# Fitting a helical minibinder to a bacterial endonuclease domain

The target, a bacterial PD(D/E)XK endonuclease domain-containing protein: MAKQKTQKQNIGNAGEYYIASRLSALNFVATITLGRAEKYDILTLSPKGKLSKISIKTKEVENTNGFILSIKDETGQSDDFYYIFVKLNEFEREPDFWVIPSNIVCPLLREGHDKWRNTLGKNNKKHGVSNVRYLPIRLKGSDKLYYPQNWETKMEKYYKNLEQLL

The starting binder, 65 residues long: SPNEEVRKILIKFYKLLKDNGVFEKGMGKGAEKFFLKQLFNFAKSKVSEEQAKKHLAAAKRLMAQ

Structure prediction before any mutation:
């Protein structure tokens, strides 16, 4: 049973189930859309009556410092829409996660990509067109050129911060 | 009033679930029954059980149109 690599779809499911279980334990009404909604993975009603729409981005473990998103994640932000980024850690320890308003995520990705696109790559060549977007946990190397200098401090404020959804 | 607020919340969330396909074919009837129970428990935590039943029925009627 040990040593089997978790399939990509099951990693995503695990992140959604983990977050939904945490919210249920906090007396949210939480529903997983199971792919029925194009953009939202979880819909919630908090015990205080707040409604939220949630997109879950999950990774198992990796050798990168952040999360991969897509061009579709640059738009559609609203006051009741949140991203939750989940690092599962293979459940060898409790997952890490960050609850970030879409009003923060969407422009961060757009601005980061624009800066990346306008910076010459290796051999002084312009970067090609890419639908890939990136949200860093830590700023390493060239990430410091594309993201706000205080981003790591902001990530600390989002860490496990489910209170935003109440 | 608490009753007016609860009714508005139930209607908004029921609509949000419906608009996002939660009740569509397959297990849709089971999902609806499950979430109606969860919404009832939410409403009962804010108002009387009698009022919670009325608000849930009103929300369900509006979404059936």

The site centers on target strands bearing Val29, Thr31, Leu43, Leu45, Leu51 and Lys53, flanked by loops containing Arg36 and Pro47. The binder meets it with helices 1 and 2 and the loop between them. All structures and binding outcomes here are computer predictions, not measurements. Each design is compared with its parent, the best design so far.

## The binder's periphery and connecting loop

Introduced into the binder, Asp19Glu/Gln51Glu improves predicted affinity. Neither position, in helices 1 and 3 respectively, holds a steady contact before or after. Elsewhere, binder Lys12, Val22 and Met27 settle against target Leu51, Thr31 and Arg36, so the benefit may be indirect. This design becomes the parent.

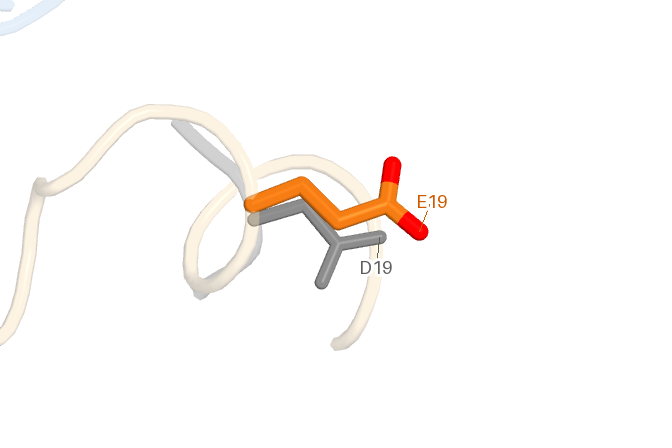
Asp19Glu, with no target residue close enough to draw; close-ups show old side chains in gray, new ones in orange and target residues in blue. Only one of the repeated predictions is pictured each time, with dashes for its possible hydrogen bonds; the text goes by what most predictions agree on, which may be fewer bonds.

Lys25Asn/Glu50Lys has a neutral influence on modelled binding. In the loop, Lys25 makes a backbone hydrogen bond with target Arg36, whereas Asn25 only grazes it, and binder Met27 also loses Arg36. Position 50, in helix 3, stays off the interface. The lost contacts seem dispensable, and the parent stays.

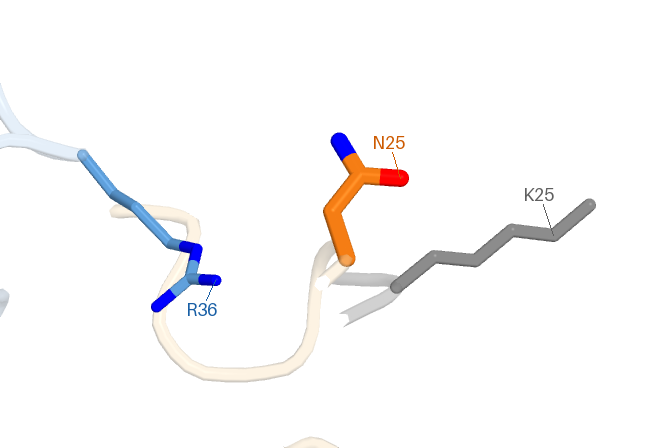
Lys25Asn beside target Arg36.

## The helices and loop over the target's strands

On a quick look, Leu16Ala/Leu17Lys seems to hurt predicted binding, and no reliable pose emerges. In the parent, these helix 1 leucines cover target Leu43, with Leu16 also reaching Lys53 and Leu17 reaching Thr31. Shrinking one and charging the other probably spoils a nonpolar patch.

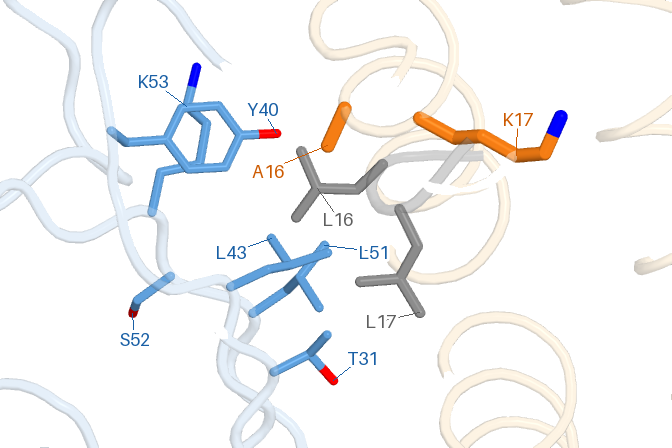
Leu16Ala/Leu17Lys with target Thr31, Leu43, Leu51 and Lys53.

The sequence containing Val22Ala/Phe34Ile is predicted to bind more loosely. Loop residue Val22 rests on target Thr31, which the shorter alanine no longer holds, while position 34 in helix 2 has no steady contact either way. Binder Asn20 gains target Tyr40, but Met27 loses Arg36 and Phe35 loses Thr31. Either change could be responsible.

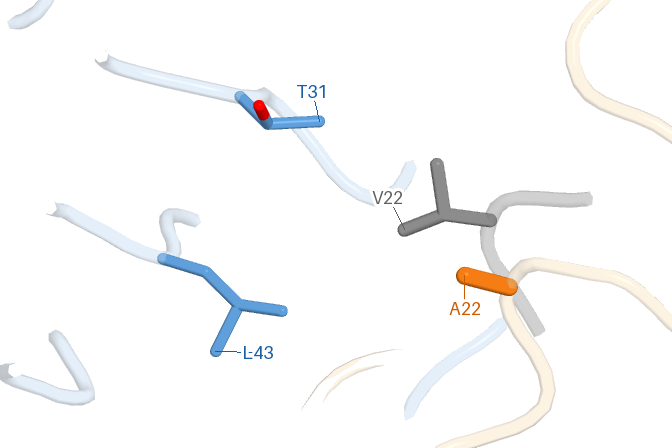
Val22Ala near target Thr31 and Leu43.

With Leu17Asp/Phe42Asn, computed affinity is severely compromised and the pose becomes uncertain. The parent's Leu17 lies on target Thr31 and Leu43, and Phe42 in helix 2 fits against Leu45, Pro47 and Gly49. Small polar replacements would cover these surfaces poorly, and burying aspartate's charge is costly.

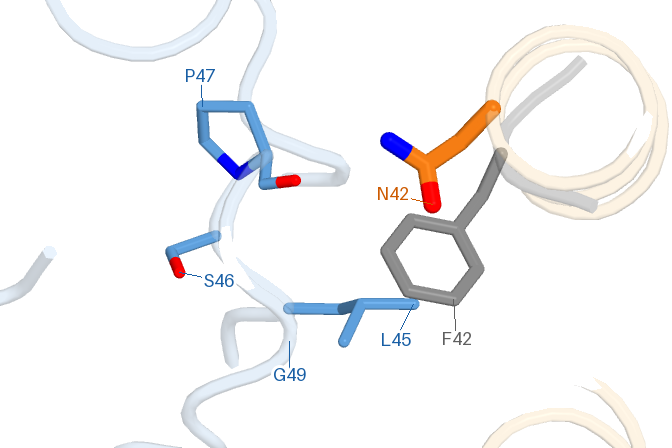
Phe42Asn laid onto the parent's pose, with target Leu45, Pro47 and Gly49.

Leu39Gly/Lys46Ile in helix 2 strongly disfavors modelled binding, leaving no dependable pose. The parent's Lys46 hydrogen-bonds to the backbone of target Pro47, something an isoleucine side chain cannot do. Leu39 only brushes target Leu45, but glycine there may loosen the helix.

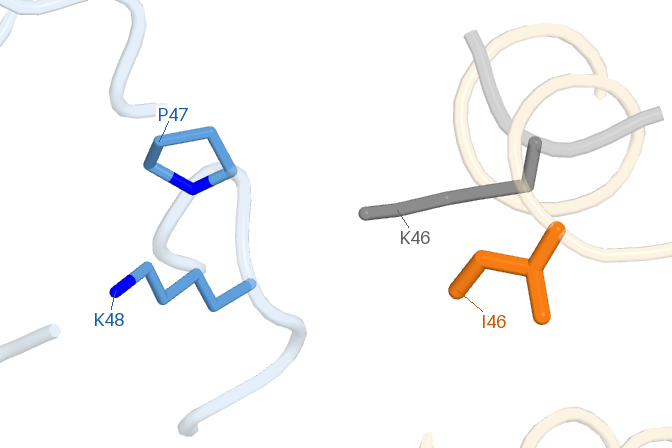
Lys46Ile beside target Pro47 and Lys48.

Phe13Trp/Glu24Gly looks binding-neutral in the prediction. Phe13 in helix 1 nestles among target Val29, Thr44, Leu45 and Leu51; tryptophan keeps these and adds Leu43, though binder Phe35 loses Thr31. Loop position 24 skims target Arg36 in both versions. There appears to be room for a larger aromatic ring, but the parent is retained.

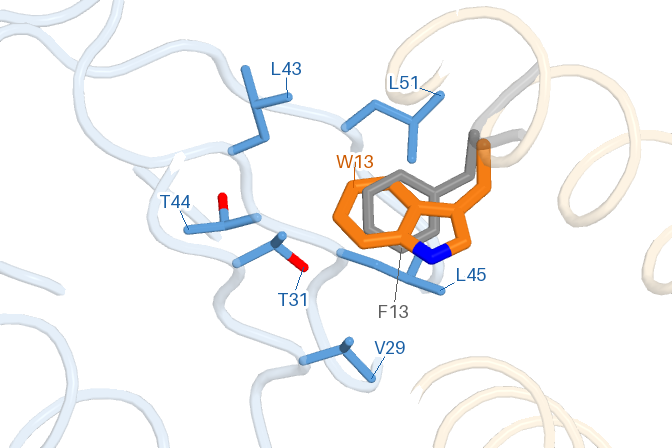
Phe13Trp among target Val29, Leu43, Thr44, Leu45 and Leu51.

## The Arg36 edge and the helix faces

The design carrying Lys25Asp/Ala31Gly/Phe34Val is expected to bind more tightly. Position 25 gives up its backbone hydrogen bond with target Arg36, and none of the new residues makes a steady contact. Binder Met27 and Phe35 also lose target Arg36 and Thr31. A negative charge near arginine is plausibly helpful, but the contacts do not explain the gain. All three changes carry forward.

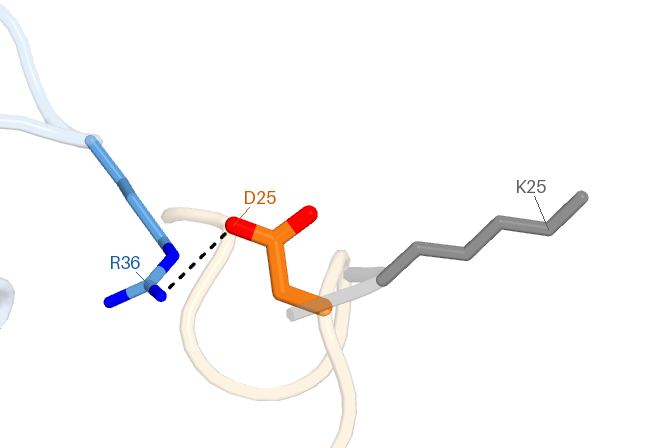
Lys25Asp beside target Arg36.

Ile9Ala/Gly31Ala/Phe42His gives a far lower predicted affinity, with no convincing pose. In the parent, Ile9 in helix 1 and Phe42 both lean on target Leu45, and Phe42 also meets Pro47 and Gly49. Alanine is shorter and histidine more polar, so that leucine probably loses cover from both helices. Gly31Ala restores a starting residue at a position without steady contact.

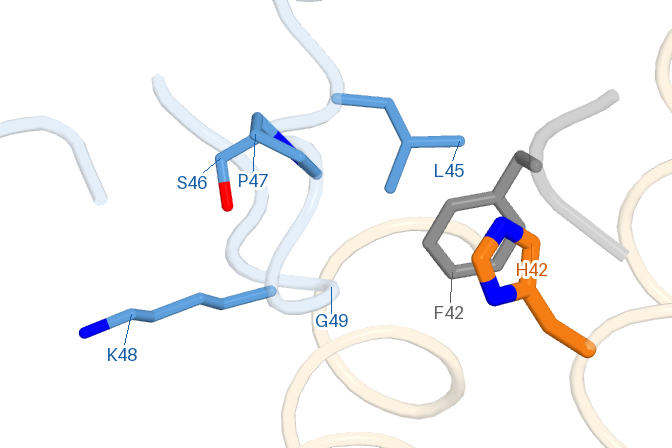
Phe42His laid onto the parent's pose, with target Leu45, Pro47 and Gly49.

Ala58Phe, in helix 3, favors computed binding. Neither residue makes a steady contact with the target. The larger side chain might brace the binder's own fold, though the contacts offer no explanation. This is the new parent.

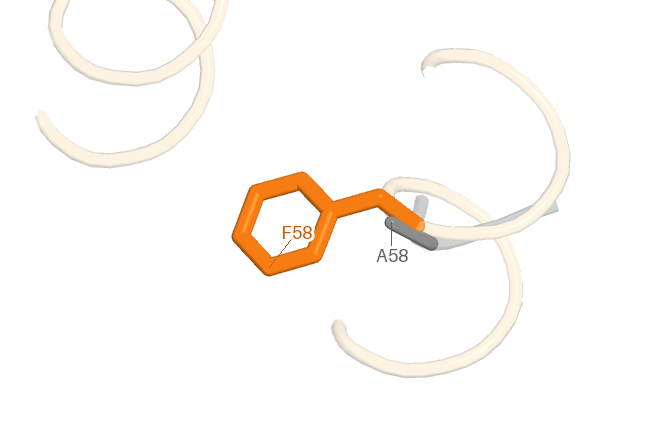
Ala58Phe, with no target residue near enough to draw.

Val22Met/Asp25Lys/Lys46Pro appears to hurt predicted binding badly, and the model finds no trustworthy pose. In the current parent, Val22 sits on target Thr31, Asp25 now forms a salt bridge with Arg36, and Lys46 bonds to Pro47's backbone while lying against Lys48. Methionine may crowd its spot, lysine puts like charges together, and proline both removes a hydrogen-bond donor and strains a helix. Their effects cannot be separated.

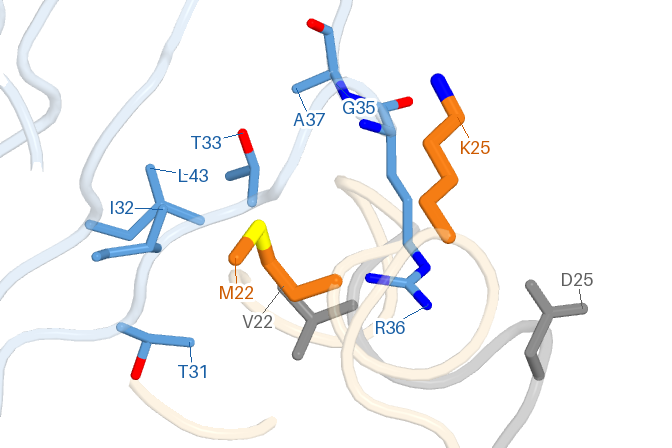
Val22Met/Asp25Lys laid onto the parent's pose, with target Thr31, Gly35 and Arg36.

The sequence with Val22Ala alone binds more loosely in the model. Valine's packing on target Thr31 gives way to glancing contact with Thr31 and Arg36, although binder Leu39 picks up target Val29. This isolates a change seen earlier in a pair, and suggests that alanine is too small here.

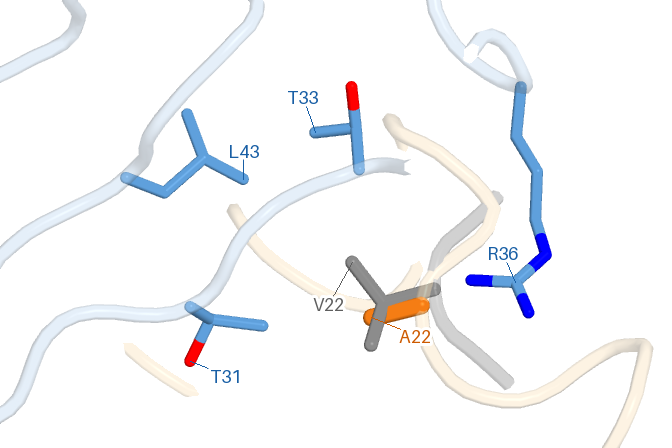
Val22Ala with target Thr31, Thr33, Arg36 and Leu43.

Introducing Val34Phe compromises predicted affinity. Neither side chain at this helix 2 position steadily engages the target, so the contacts leave the loss unexplained. The reversal does suggest that Phe34Val contributed to the earlier three-change gain.

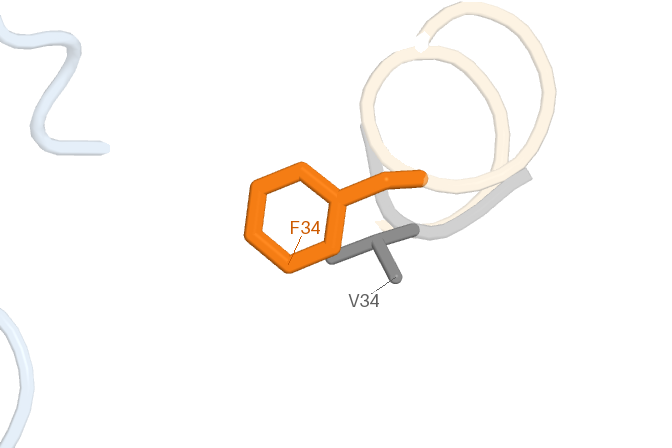
Val34Phe, with no target residue within drawing range.

Ile9His/Phe13Leu/Leu16Ala, all along helix 1, heavily disfavors modelled binding, and no clear pose remains. The parent's residues form a stripe, with Ile9 on target Leu45 and Gly49, Phe13 in the patch around Val29 and Leu51, and Leu16 on Leu43 and Lys53. Making the first more polar and the others smaller likely undermines the stripe as a whole.

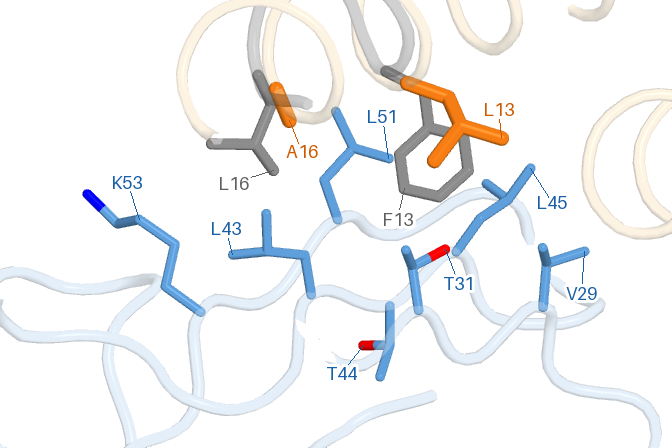
Phe13Leu/Leu16Ala laid onto the parent's pose, with target Val29, Leu43, Leu45, Leu51 and Lys53.

## The binder's ends and helix 1

Ser1Asn/Ala59Phe seems to help predicted binding. Neither the N-terminal residue nor position 59 in helix 3 has a steady contact, before or after. However, binder Gln38 gains hydrogen bonds to target Ser24 and the backbone of Ala30, while Leu17 lets go of Thr31. A subtle reseating may be responsible, and both changes pass into the parent.

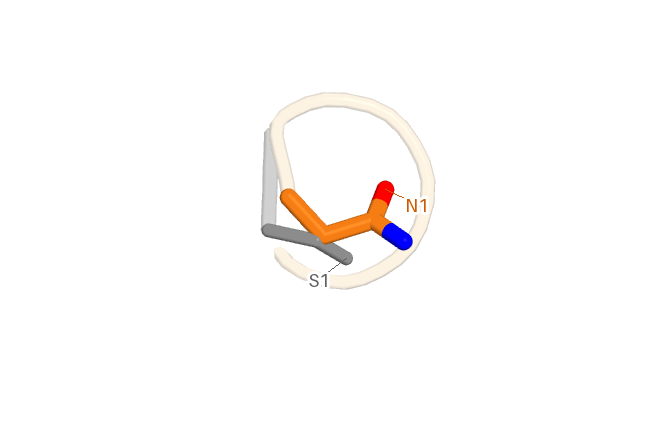
Ser1Asn, with no target residue close enough to show.

The design containing Leu17Ala/Ala43Leu/Glu51Gln is predicted to bind much more loosely. Leu17 packs against target Leu43, which alanine scarcely reaches, and binder positions 43 and 51 remain off the interface. Binder Phe13 also loses target Thr44, and Gln38 its bond to Ala30. A gap at position 17 is a plausible cause, though the other changes may share the blame.

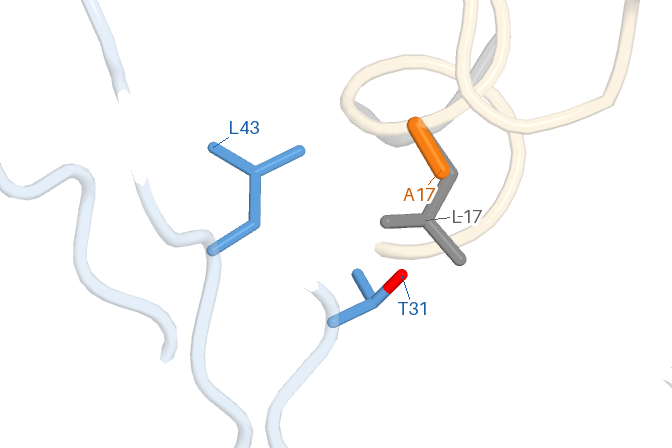
Leu17Ala near target Thr31 and Leu43.

Phe13Ile/Leu16Phe lowers computed affinity sharply. Ile13 keeps target Leu45 and Leu51 but loses Val29 and Thr44, while Phe16 adds Leu51 and Ser52 to leucine's contacts with Leu43 and Lys53. Binder Asn20 and Phe42 slip off target Ala37 and Gly49. Extra bulk at 16 apparently cannot stand in for a ring at 13, and may itself disturb the fit.

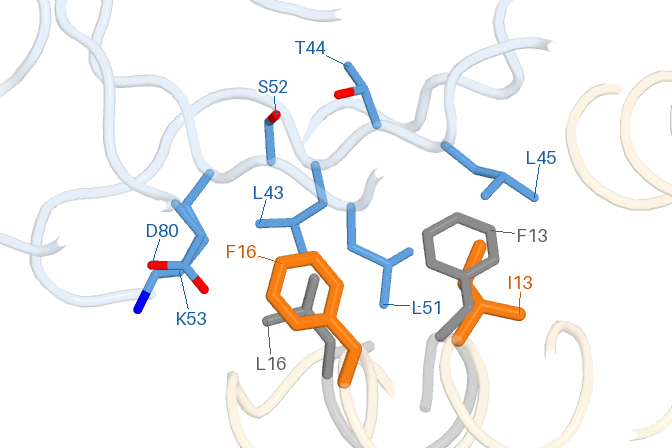
Phe13Ile/Leu16Phe with target Leu43, Thr44, Leu45, Leu51, Ser52 and Lys53.

Phe13Asp/Phe35Val strongly disfavors predicted binding. Asp13 retains only target Leu51, and position 35 in helix 2 trades Val29 for Leu45 as the pose shifts. Binder Leu16 and Leu17 move onto target Leu51, and Asn20 leaves Ala37 to hydrogen-bond with Tyr40. Binder Ile9 loses target Leu45, and Gln38 loses Ser24. Removing both rings and putting a charge on a greasy surface probably unseats the helices.

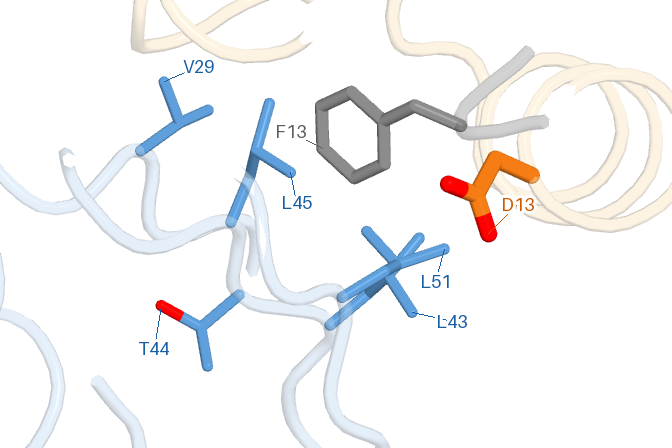
Phe13Asp with target Val29, Leu43, Thr44, Leu45 and Leu51.

## The assembled interface

The best design is the one that introduced Ser1Asn/Ala59Phe, and it also carries Asp19Glu, Lys25Asp, Ala31Gly, Phe34Val, Gln51Glu and Ala58Phe. Its predicted binding is far better than the starting binder's, with a confidently modelled interface.

Its sequence: NPNEEVRKILIKFYKLLKENGVFEDGMGKGGEKVFLKQLFNFAKSKVSEEEAKKHLAFFKRLMAQ

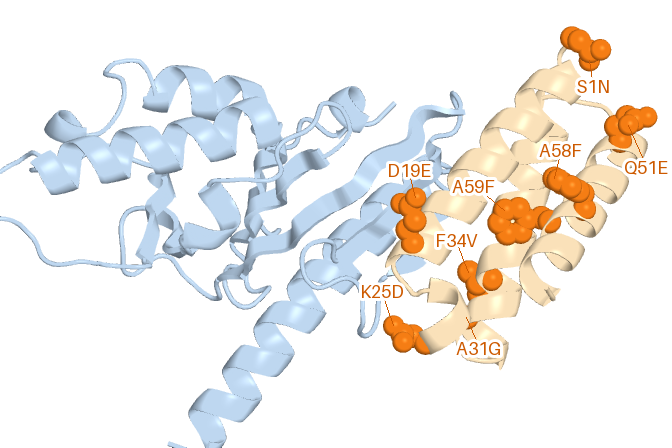
The final complex, with the target pale blue, the binder pale orange and side chains that differ from the start as orange spheres.

The predictions favor a continuous nonpolar face over the target's strands. On helix 1, that means Ile9 on target Leu45, a large aromatic at 13 (phenylalanine, with tryptophan apparently tolerated), and leucines at 16 and 17 over target Leu43. Binder Val22 covers target Thr31, Phe35 covers Val29, and Phe42 fits against Leu45, Pro47 and Gly49. Among these, only Val22 was changed alone, so the other preferences are inferred from combinations.

Polar groups suit the rim. In the final model, binder Glu24 and Asp25 form salt bridges with target Arg36, although earlier designs tolerated neutral residues at either position. Binder Gln38 hydrogen-bonds to target Ser24 and Ala30, and Lys46 to the backbone of Pro47. Away from the interface, the predictions prefer valine to phenylalanine at binder position 34, and phenylalanine to alanine at 58.

The changes to avoid, on these predictions, are those that shrink the central nonpolar side chains or make them polar or charged, and probably those that put glycine at 39 or proline at 46 in helix 2.